# Fitting an antibody to a Xenorhabdus DUF2622 protein

Let's begin with an arginine. It sits on a strand of our target, a DUF2622 domain-containing protein from Xenorhabdus, and loops from both chains of an antibody Fv gather around it.

The target: MASYLIRVELYGTGSDGYEKLHKRMTANQFSQSIRFPNGKWHRLPSGTYIGSSSMESIELAEKIRSMATPFSNKDPSIFVCTYSNWSASLYPEKQHTESGSGE

The starting Fv: VH: QVQLVQSGAEVKKPGASVKVSCKASGYISANSFIVWVRQAPGQGLEWMGDLHVEYGAAFYSENFKGRVTMTRDTSTSTVYMELSSLRSEDTAVYYCARLHVSMRALDHWGQGTLVTVSS VL: DIQMTQSPSSLSASVGDRVTITCQASQDIRNYLSWYQQKPGKAPKLLIYYADLLHDGVPSRFSGSGSGQDYTLTISSLQPEDFATYYCLQGAGEELTFGQGTKLEIK

Predicted starting complex, target first:
């Protein structure tokens, strides 16, 4: 069991492709958000996920590639690495019903 | 497999403090949180706050801010919740649980610690 | 901050019944809702996370649905071991908020 950072780049897709990827990643217990030590949720960069797995990195990368392929016009780019320490400068996750209401 | 084992039941007088321990075994990731939840007799579940295990930083519910302290001892894989200035309404079962940040859910729970506050 | 209103507060049902329990959030929680089962004297047990994802080892008769502010737990064919108290939890906010619970009793 190790902590993984996963970066996925999809090609030729809009926000819809990344939203579908997010659902698949959530179902496999990977998150697009990270909770800072102060309790606040922040959004990782697009296509970036964290989570835990007992799979080796090569197996996990293949699983992620399989999941992401239907959402990308050409082979998606997949990067998987373990992490033990992290630092970040990220935007807070939005808490309200709509983010696009002209704010 | 993650397991959370809590310290035993406590009986306290009003105005005292109680410190409940929660020993974690199994995998704990670099960004894991232990959450404290209490349940008064016949009542629902109430979030008290949580602790980032690796960093040791706590975030408290406004309802308990000023009376609760959460700490950890990395050498024993144990987290602690201390509640001060106890009142009779603090009589409850106190749970520790792991917040799985990807699920945003409490996927592993300690067995609970009954704290009774009576004169 | 985010308030959760769970209903009903209690419910009587027979083995084999279909049961639904609802939670309403005071604002959009973007599917960060989980469901728990608690039996007397025991810690709660996670059933459903992210509104509709079944936790490992939970029987398929349990299902979740909903989005935005409105979420539902369904038990499709009630079994004797399902008589318990059920709670929802929102994980969208900084603070975690439980619903007040639904006691499911045998009829």
């Amino acid at each position: 069991m190790a902590s993984y950072l996963i970066r996925v780049e999809l090609y030729g897709t809009g926000s819809d492709g990344y939203e579908k990827l997010h659902k698949r990643m959530t179902a496999n217990q990977f998150s697009q958000s990270i909770r800072f030590p102060n309790g606040k949720w922040h959004r990782l960069p697009s296509g970036t996920y964290i989570g835990s797995s007992s799979m080796e990195s090569i197996e996990l990368a293949e699983k992620i590639r399989s999941m992401a392929t239907p959402f990308s016009n050409k082979d998606p780019s997949i990067f998987v690495c373990t992490y033990s320490n992290w630092s970040a400068s990220l935007y807070p996750e939005k808490q309200h019903t709509e983010s696009g209401s002209g704010e | 497999q993650v397991q959370l084992v809590q310290s035993g039941a406590e009986v306290k007088k009003p105005g005292a403090s109680v410190k409940v321990s929660c020993k974690a075994s199994g995998y704990i990731s670099a960004n894991s949180f232990i959450v404290w939840v209490r349940q008064a007799p016949g009542q629902g579940l109430e979030w008290m706050g949580d602790l980032h295990v690796e960093y040791g930083a706590a975030f408290y519910s406004e309802n308990f801010k000023g009376r609760v302290t959460m700490t950890r001892d990395t050498s024993t894989s144990t987290v602690y919740m201390e509640l001060s200035s106890l009142r009779s309404e603090d009589t409850a079962v106190y749970y520790c649980a792991r917040l799985h940040v990807s699920m945003r859910a409490l996927d592993h729970w300690g067995q609970g610690t009954l704290v009774t506050v009576s004169s | 901050d985010i308030q959760m209103t769970q209903s009903p507060s209690s419910l009587s049902a027979s083995v084999g019944d279909r049961v639904t329990i609802t939670c309403q959030a005071s604002q959009d929680i973007r599917n960060y809702l989980s469901w728990y089962q608690q039996k007397p004297g025991k810690a709660p047990k996670l059933l459903i996370y992210y509104a509709d994802l079944l936790h490992d080892g939970v029987p398929s008769r349990f299902s979740g649905s909903g989005s935005g502010q409105d979420y539902t737990l369904t038990i499709s064919s009630l079994q004797p071991e399902d008589f318990a108290t059920y709670y929802c939890l929102q994980g969208a906010g900084e603070e975690l908020t439980f619903g007040q619970g639904t006691k499911l009793e045998i009829k």

That arginine is Arg35. Numbering runs sequentially along each chain. Antibody residues are marked heavy or light, and all others belong to the target. Every structure and outcome here is a computed prediction, untested by experiment. We compare each mutant with the parent, the best design so far.

## 1. Charges around Arg35

Heavy Asp50→Glu/Leu99→Lys scores below the parent. Heavy Glu50 preserves the salt bridge to Arg35, but heavy Lys99 puts a positive charge where leucine lay against that arginine. Repulsion is the likely cost, though the swaps aren't tested separately.

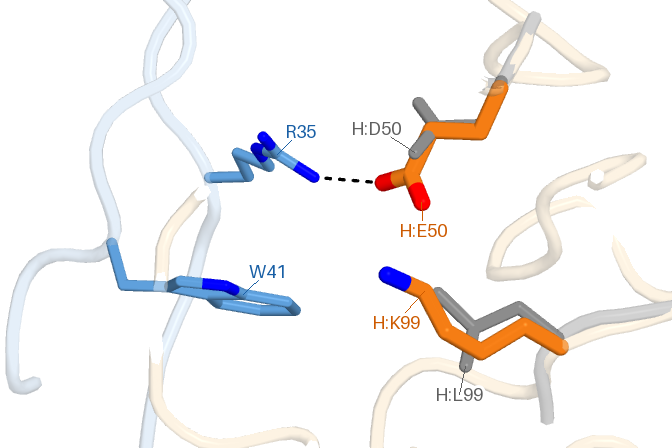
Heavy Asp50→Glu/Leu99→Lys beside target Arg35 and Trp41, with the old binder laid onto the new pose, old side chains gray, new ones orange and target residues blue. These views use one predicted model apiece and draw its polar contacts as dashes; the text counts only contacts that most of the models share.

## 2. CDR-H1 and CDR-L2

Heavy Asn31→Gly with light Tyr50→Phe/Leu53→Arg is computed to be strongly unfavorable. In the parent, heavy Asn31 hydrogen-bonds to the Arg35 backbone, while both light residues rest on the helix bearing Lys23. Glycine loses a side chain, and arginine might repel Lys23, but the mutant has no reliable pose to confirm either idea.

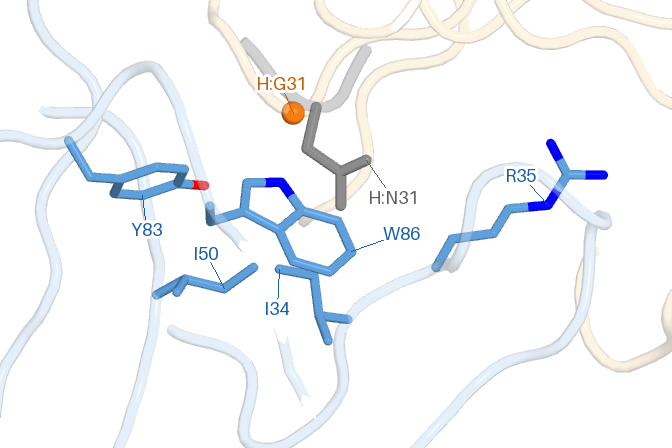
Heavy Asn31→Gly with target Ile34, Arg35, Ile50, Tyr83 and Trp86.

## 3. CDR-H1 and CDR-L3

With heavy Ala30→Pro and light Glu94→Ser, computed binding goes up. Heavy Pro30 keeps alanine's contacts with Tyr83 and Ser84, perhaps stiffening the loop. Light Ser94 trades a Lys40 salt bridge for a hydrogen bond to the Gly39 backbone, and the light Gly93 backbone now bonds to Trp41. Either swap could be responsible, and we carry both forward.

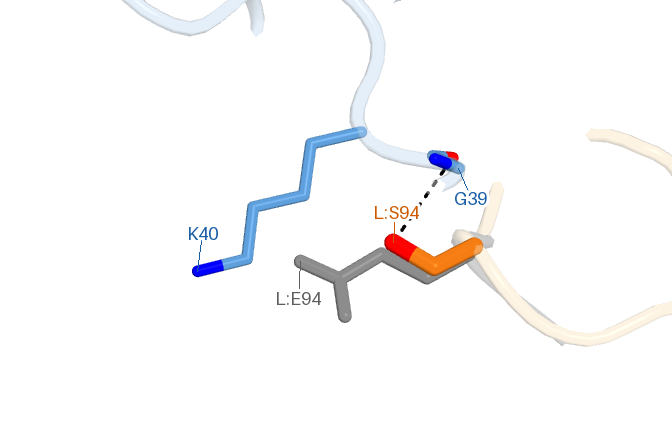
Light Glu94→Ser near target Gly39 and Lys40.

## 4. Heavy 31 and light 50

Heavy Asn31→Arg with light Tyr50→Phe scores level with the parent, which stays. Heavy Arg31 leaves Ile34, Arg35 and Trp86 to hydrogen-bond with Ser52 and Tyr83. Light Phe50 still lies against Lys23 and Thr26, suggesting that mutant 2 suffered from its other swaps.

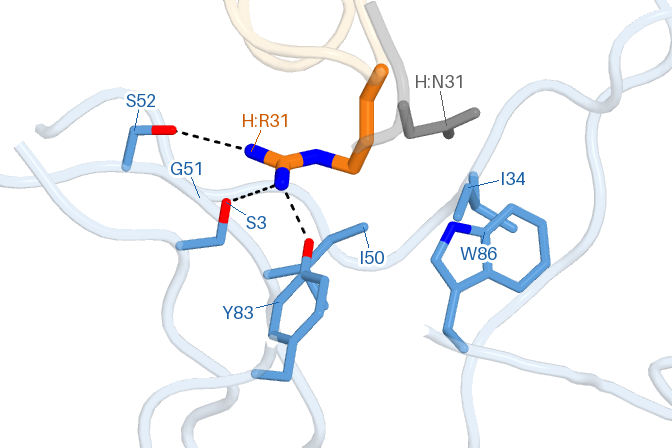
Heavy Asn31→Arg among target Ile34, Ile50, Gly51, Ser52, Tyr83 and Trp86.

## 5. Arg35's neighbors

Computed binding goes down for heavy Phe33→Ser/Asp50→Val with light Gly91→Ser. The heavy Phe33 ring covers Arg35 and Pro37, whereas serine only grazes Arg35. Heavy Val50 touches the arginine but cannot form a salt bridge. Light 91 remains marginal, so the heavy swaps are the likelier cause.

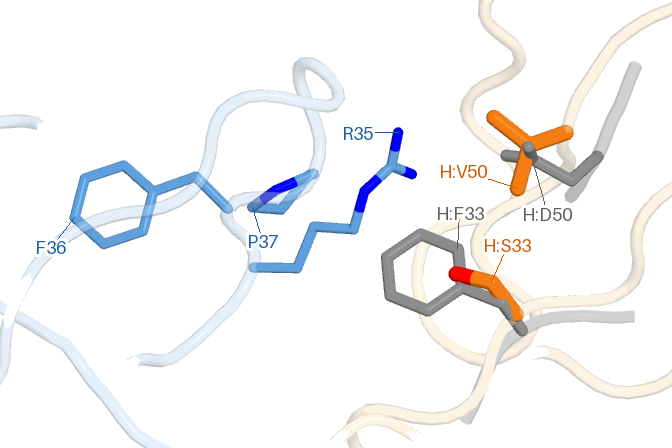
Heavy Phe33→Ser/Asp50→Val beside target Arg35, Phe36 and Pro37.

## 6. Two light-chain loops

Light Leu53→Met/Gly93→Leu leaves computed binding about unchanged. Light Met53 keeps Ala27 but loses Thr26, and light Leu93 gives up the backbone bond to Trp41. Neither contact appears essential, and we keep the parent.

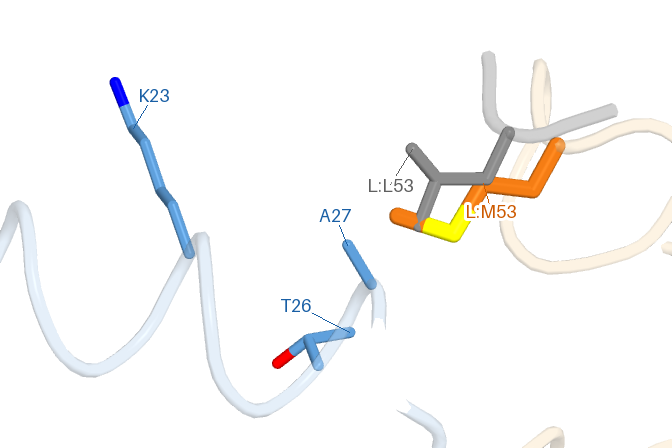
Light Leu53→Met near target Lys23, Thr26 and Ala27.

## 7. Near Pro37 and Glu93

Heavy Ala57→Ile with light Arg30→Lys comes out even, and isn't kept. Heavy 57 touches Pro37 either way. Light Lys30 exchanges a Glu93 salt bridge for a bond to the Lys94 backbone, while escaping the like charge of Arg43. Those effects may cancel.

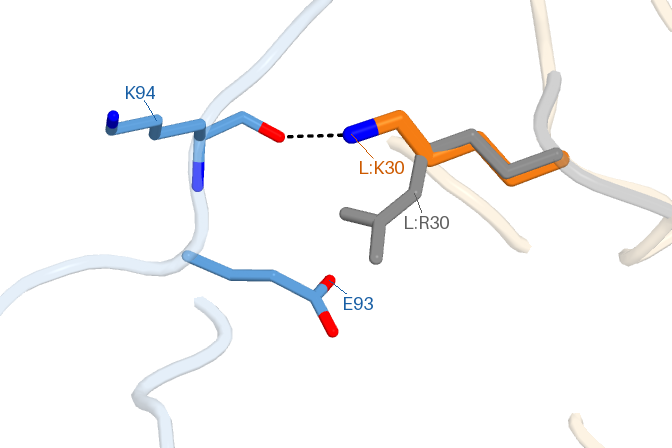
Light Arg30→Lys beside target Glu93 and Lys94.

## 8. Within CDR-H3

Heavy Ser102→Pro/Arg104→Tyr is computed to be unfavorable. Heavy Pro102 loses serine's bond to the Gln29 backbone and its Phe30 contact. Heavy Tyr104 stays against Trp41 and bonds to Ser31, but forfeits the Glu93 salt bridge. The lost charge or proline's rigid backbone could each matter.

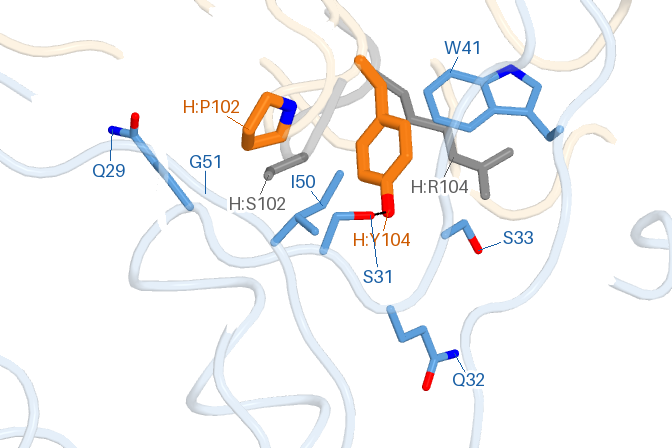
Heavy Ser102→Pro/Arg104→Tyr with target Gln29, Ser31 and Trp41.

## 9. Two tyrosine hydroxyls

Heavy Tyr27→Phe with light Tyr32→Phe ties with the parent, so we leave both behind. Heavy Phe27 loses hydrogen bonding to Ser3 but still lies against Met1 and Ala2, adding Ser52. The ring seems to count for more than its hydroxyl. Light 32 hardly reaches the target even as tyrosine.

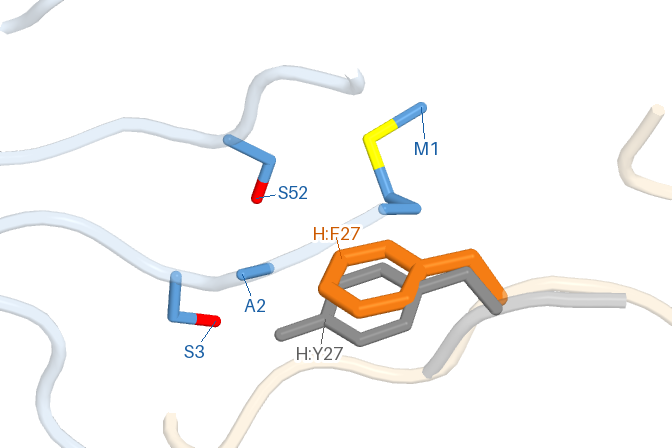
Heavy Tyr27→Phe against target Met1, Ala2, Ser3 and Ser52.

## 10. CDR-H2 and CDR-H3

Heavy Tyr55→Ser/Val101→Thr scores above the parent and replaces it. Heavy Ser55 largely withdraws from Pro37. Heavy Thr101, valine-shaped but polar, keeps Trp41 and adds Arg35, while heavy Phe33 gains Phe36. The strand may be seated better, though we can't apportion the credit.

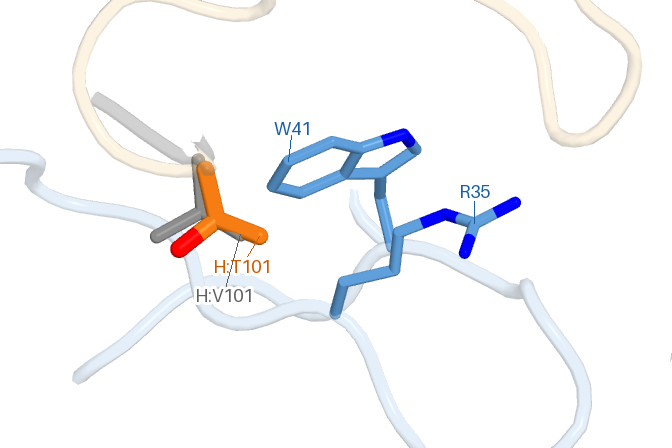
Heavy Val101→Thr beside target Arg35 and Trp41.

## 11. The rings of CDR-H1

For heavy Tyr27→Glu/Phe33→Tyr, computed binding falls sharply. Heavy Glu27 keeps only Met1. Heavy Tyr33 bonds to the Arg35 backbone but leaves Phe36 and Pro37. Heavy Pro30 also loses Tyr83 and Ser84, and heavy Asn31 its Arg35 bond, so the whole loop appears unsettled.

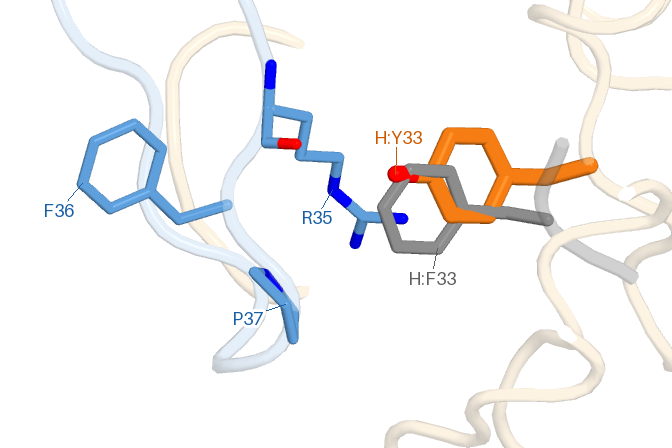
Heavy Phe33→Tyr with target Arg35, Phe36 and Pro37.

## 12. Three small residues

Heavy Ala58→Gly/Ser102→Ala with light Gly91→Leu is computed to be favorable, and becomes the parent. Heavy Ala102 keeps Gln29 and Phe30 while shedding serine's hydrogen bonds. Heavy 58 has no lasting target contact, and light 91 only brushes Trp41, before or after. The contacts don't explain this gain.

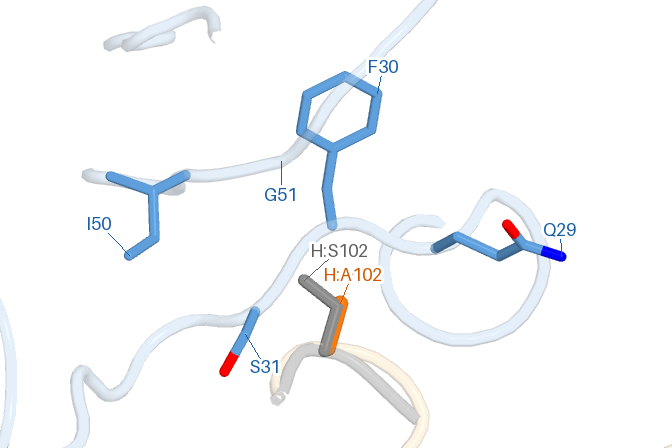
Heavy Ser102→Ala near target Gln29, Phe30, Ser31, Ile50 and Gly51.

## 13. Polar swaps at the rim

Heavy Ala57→Glu with light Leu53→Asn/Ala92→Lys makes no clear difference to computed binding, and the parent stands. Heavy Glu57 reaches Pro37 and Asn38, light Asn53 loses Thr26, and light Lys92 remains peripheral. Light Arg30 also loses its Glu93 salt bridge, so gains and losses may offset each other.

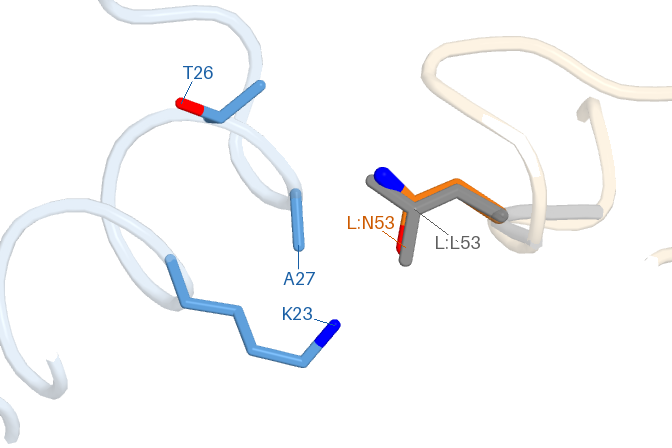
Light Leu53→Asn beside target Lys23, Thr26 and Ala27.

## 14. CDR-H1, CDR-H3 and CDR-L1

Heavy Tyr27→Glu/Arg104→Phe with light Tyr32→Leu scores far below the parent. Heavy Phe104 keeps Trp41 but cannot pair with Glu93, and light Leu32 makes no sustained contact. As in mutant 11, heavy Glu27 holds only Met1, and heavy Pro30 leaves Tyr83 and Ser84. That repetition implicates the glutamate without isolating it.

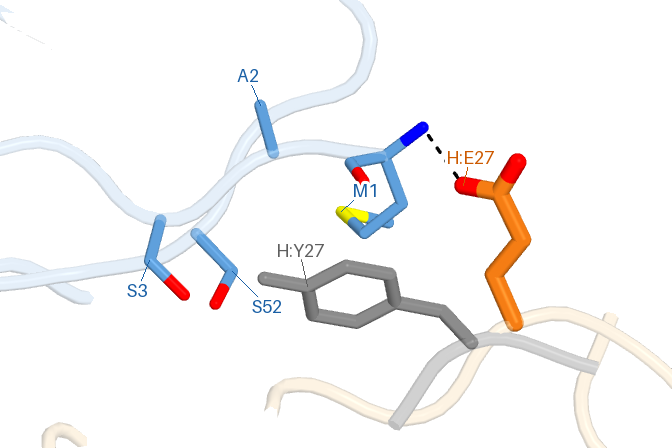
Heavy Tyr27→Glu with target Met1, Ala2, Ser3 and Ser52.

## 15. The rim and light 93

Heavy Ala57→Glu with light Leu53→Asn/Gly93→Ser scores on a par with the parent and isn't adopted. The first two swaps make the same contacts as in mutant 13. Light Ser93 retains the bond to Trp41, which uses the antibody's backbone and evidently leaves room for a small side chain.

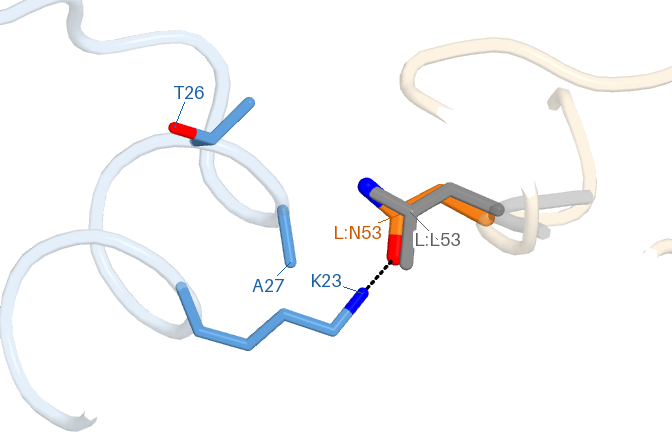
Light Leu53→Asn near target Lys23, Thr26 and Ala27.

## What this target wants

Mutant 12 is our best design, with a confidently modelled interface and predicted binding far above the start. It carries heavy Ala30→Pro/Tyr55→Ser/Ala58→Gly/Val101→Thr/Ser102→Ala and light Gly91→Leu/Glu94→Ser.

Its sequence: VH: QVQLVQSGAEVKKPGASVKVSCKASGYISPNSFIVWVRQAPGQGLEWMGDLHVESGAGFYSENFKGRVTMTRDTSTSTVYMELSSLRSEDTAVYYCARLHTAMRALDHWGQGTLVTVSS VL: DIQMTQSPSSLSASVGDRVTITCQASQDIRNYLSWYQQKPGKAPKLLIYYADLLHDGVPSRFSGSGSGQDYTLTISSLQPEDFATYYCLQLAGSELTFGQGTKLEIK

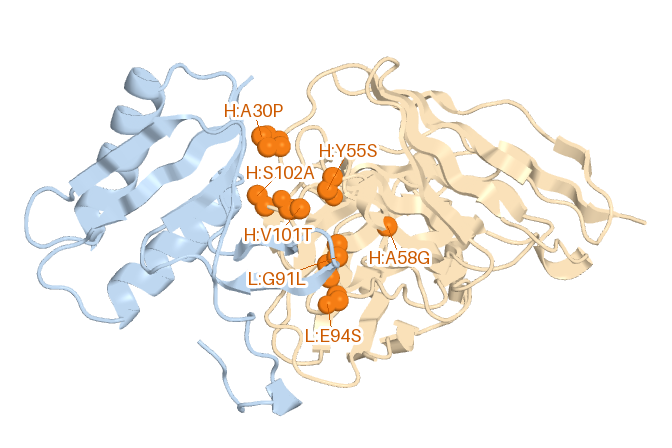
The final complex, with the target pale blue, the binder pale orange and side chains that differ from the start as orange spheres.

Most swaps come in groups, so these lessons are inferences. Around Arg35, the predictions favor an acid at heavy 50, uncharged leucine at heavy 99, phenylalanine at heavy 33 and serine at light 94. They favor an aromatic ring at heavy 27 against the target's N-terminus, with proline at heavy 30 beside Tyr83. In CDR-H3, they prefer threonine at heavy 101, alanine at heavy 102 and arginine at heavy 104, which spans Trp41 and Glu93. Heavy 57 and light 93 look permissive, and light 53 accepts the uncharged replacements tried.

The predictions argue against adding positive charge beside Arg35, stripping away its ring and acid partners, putting glutamate at heavy 27, or trading heavy Arg104 for an aromatic. They also warn against combining heavy Gly31 with light Arg53.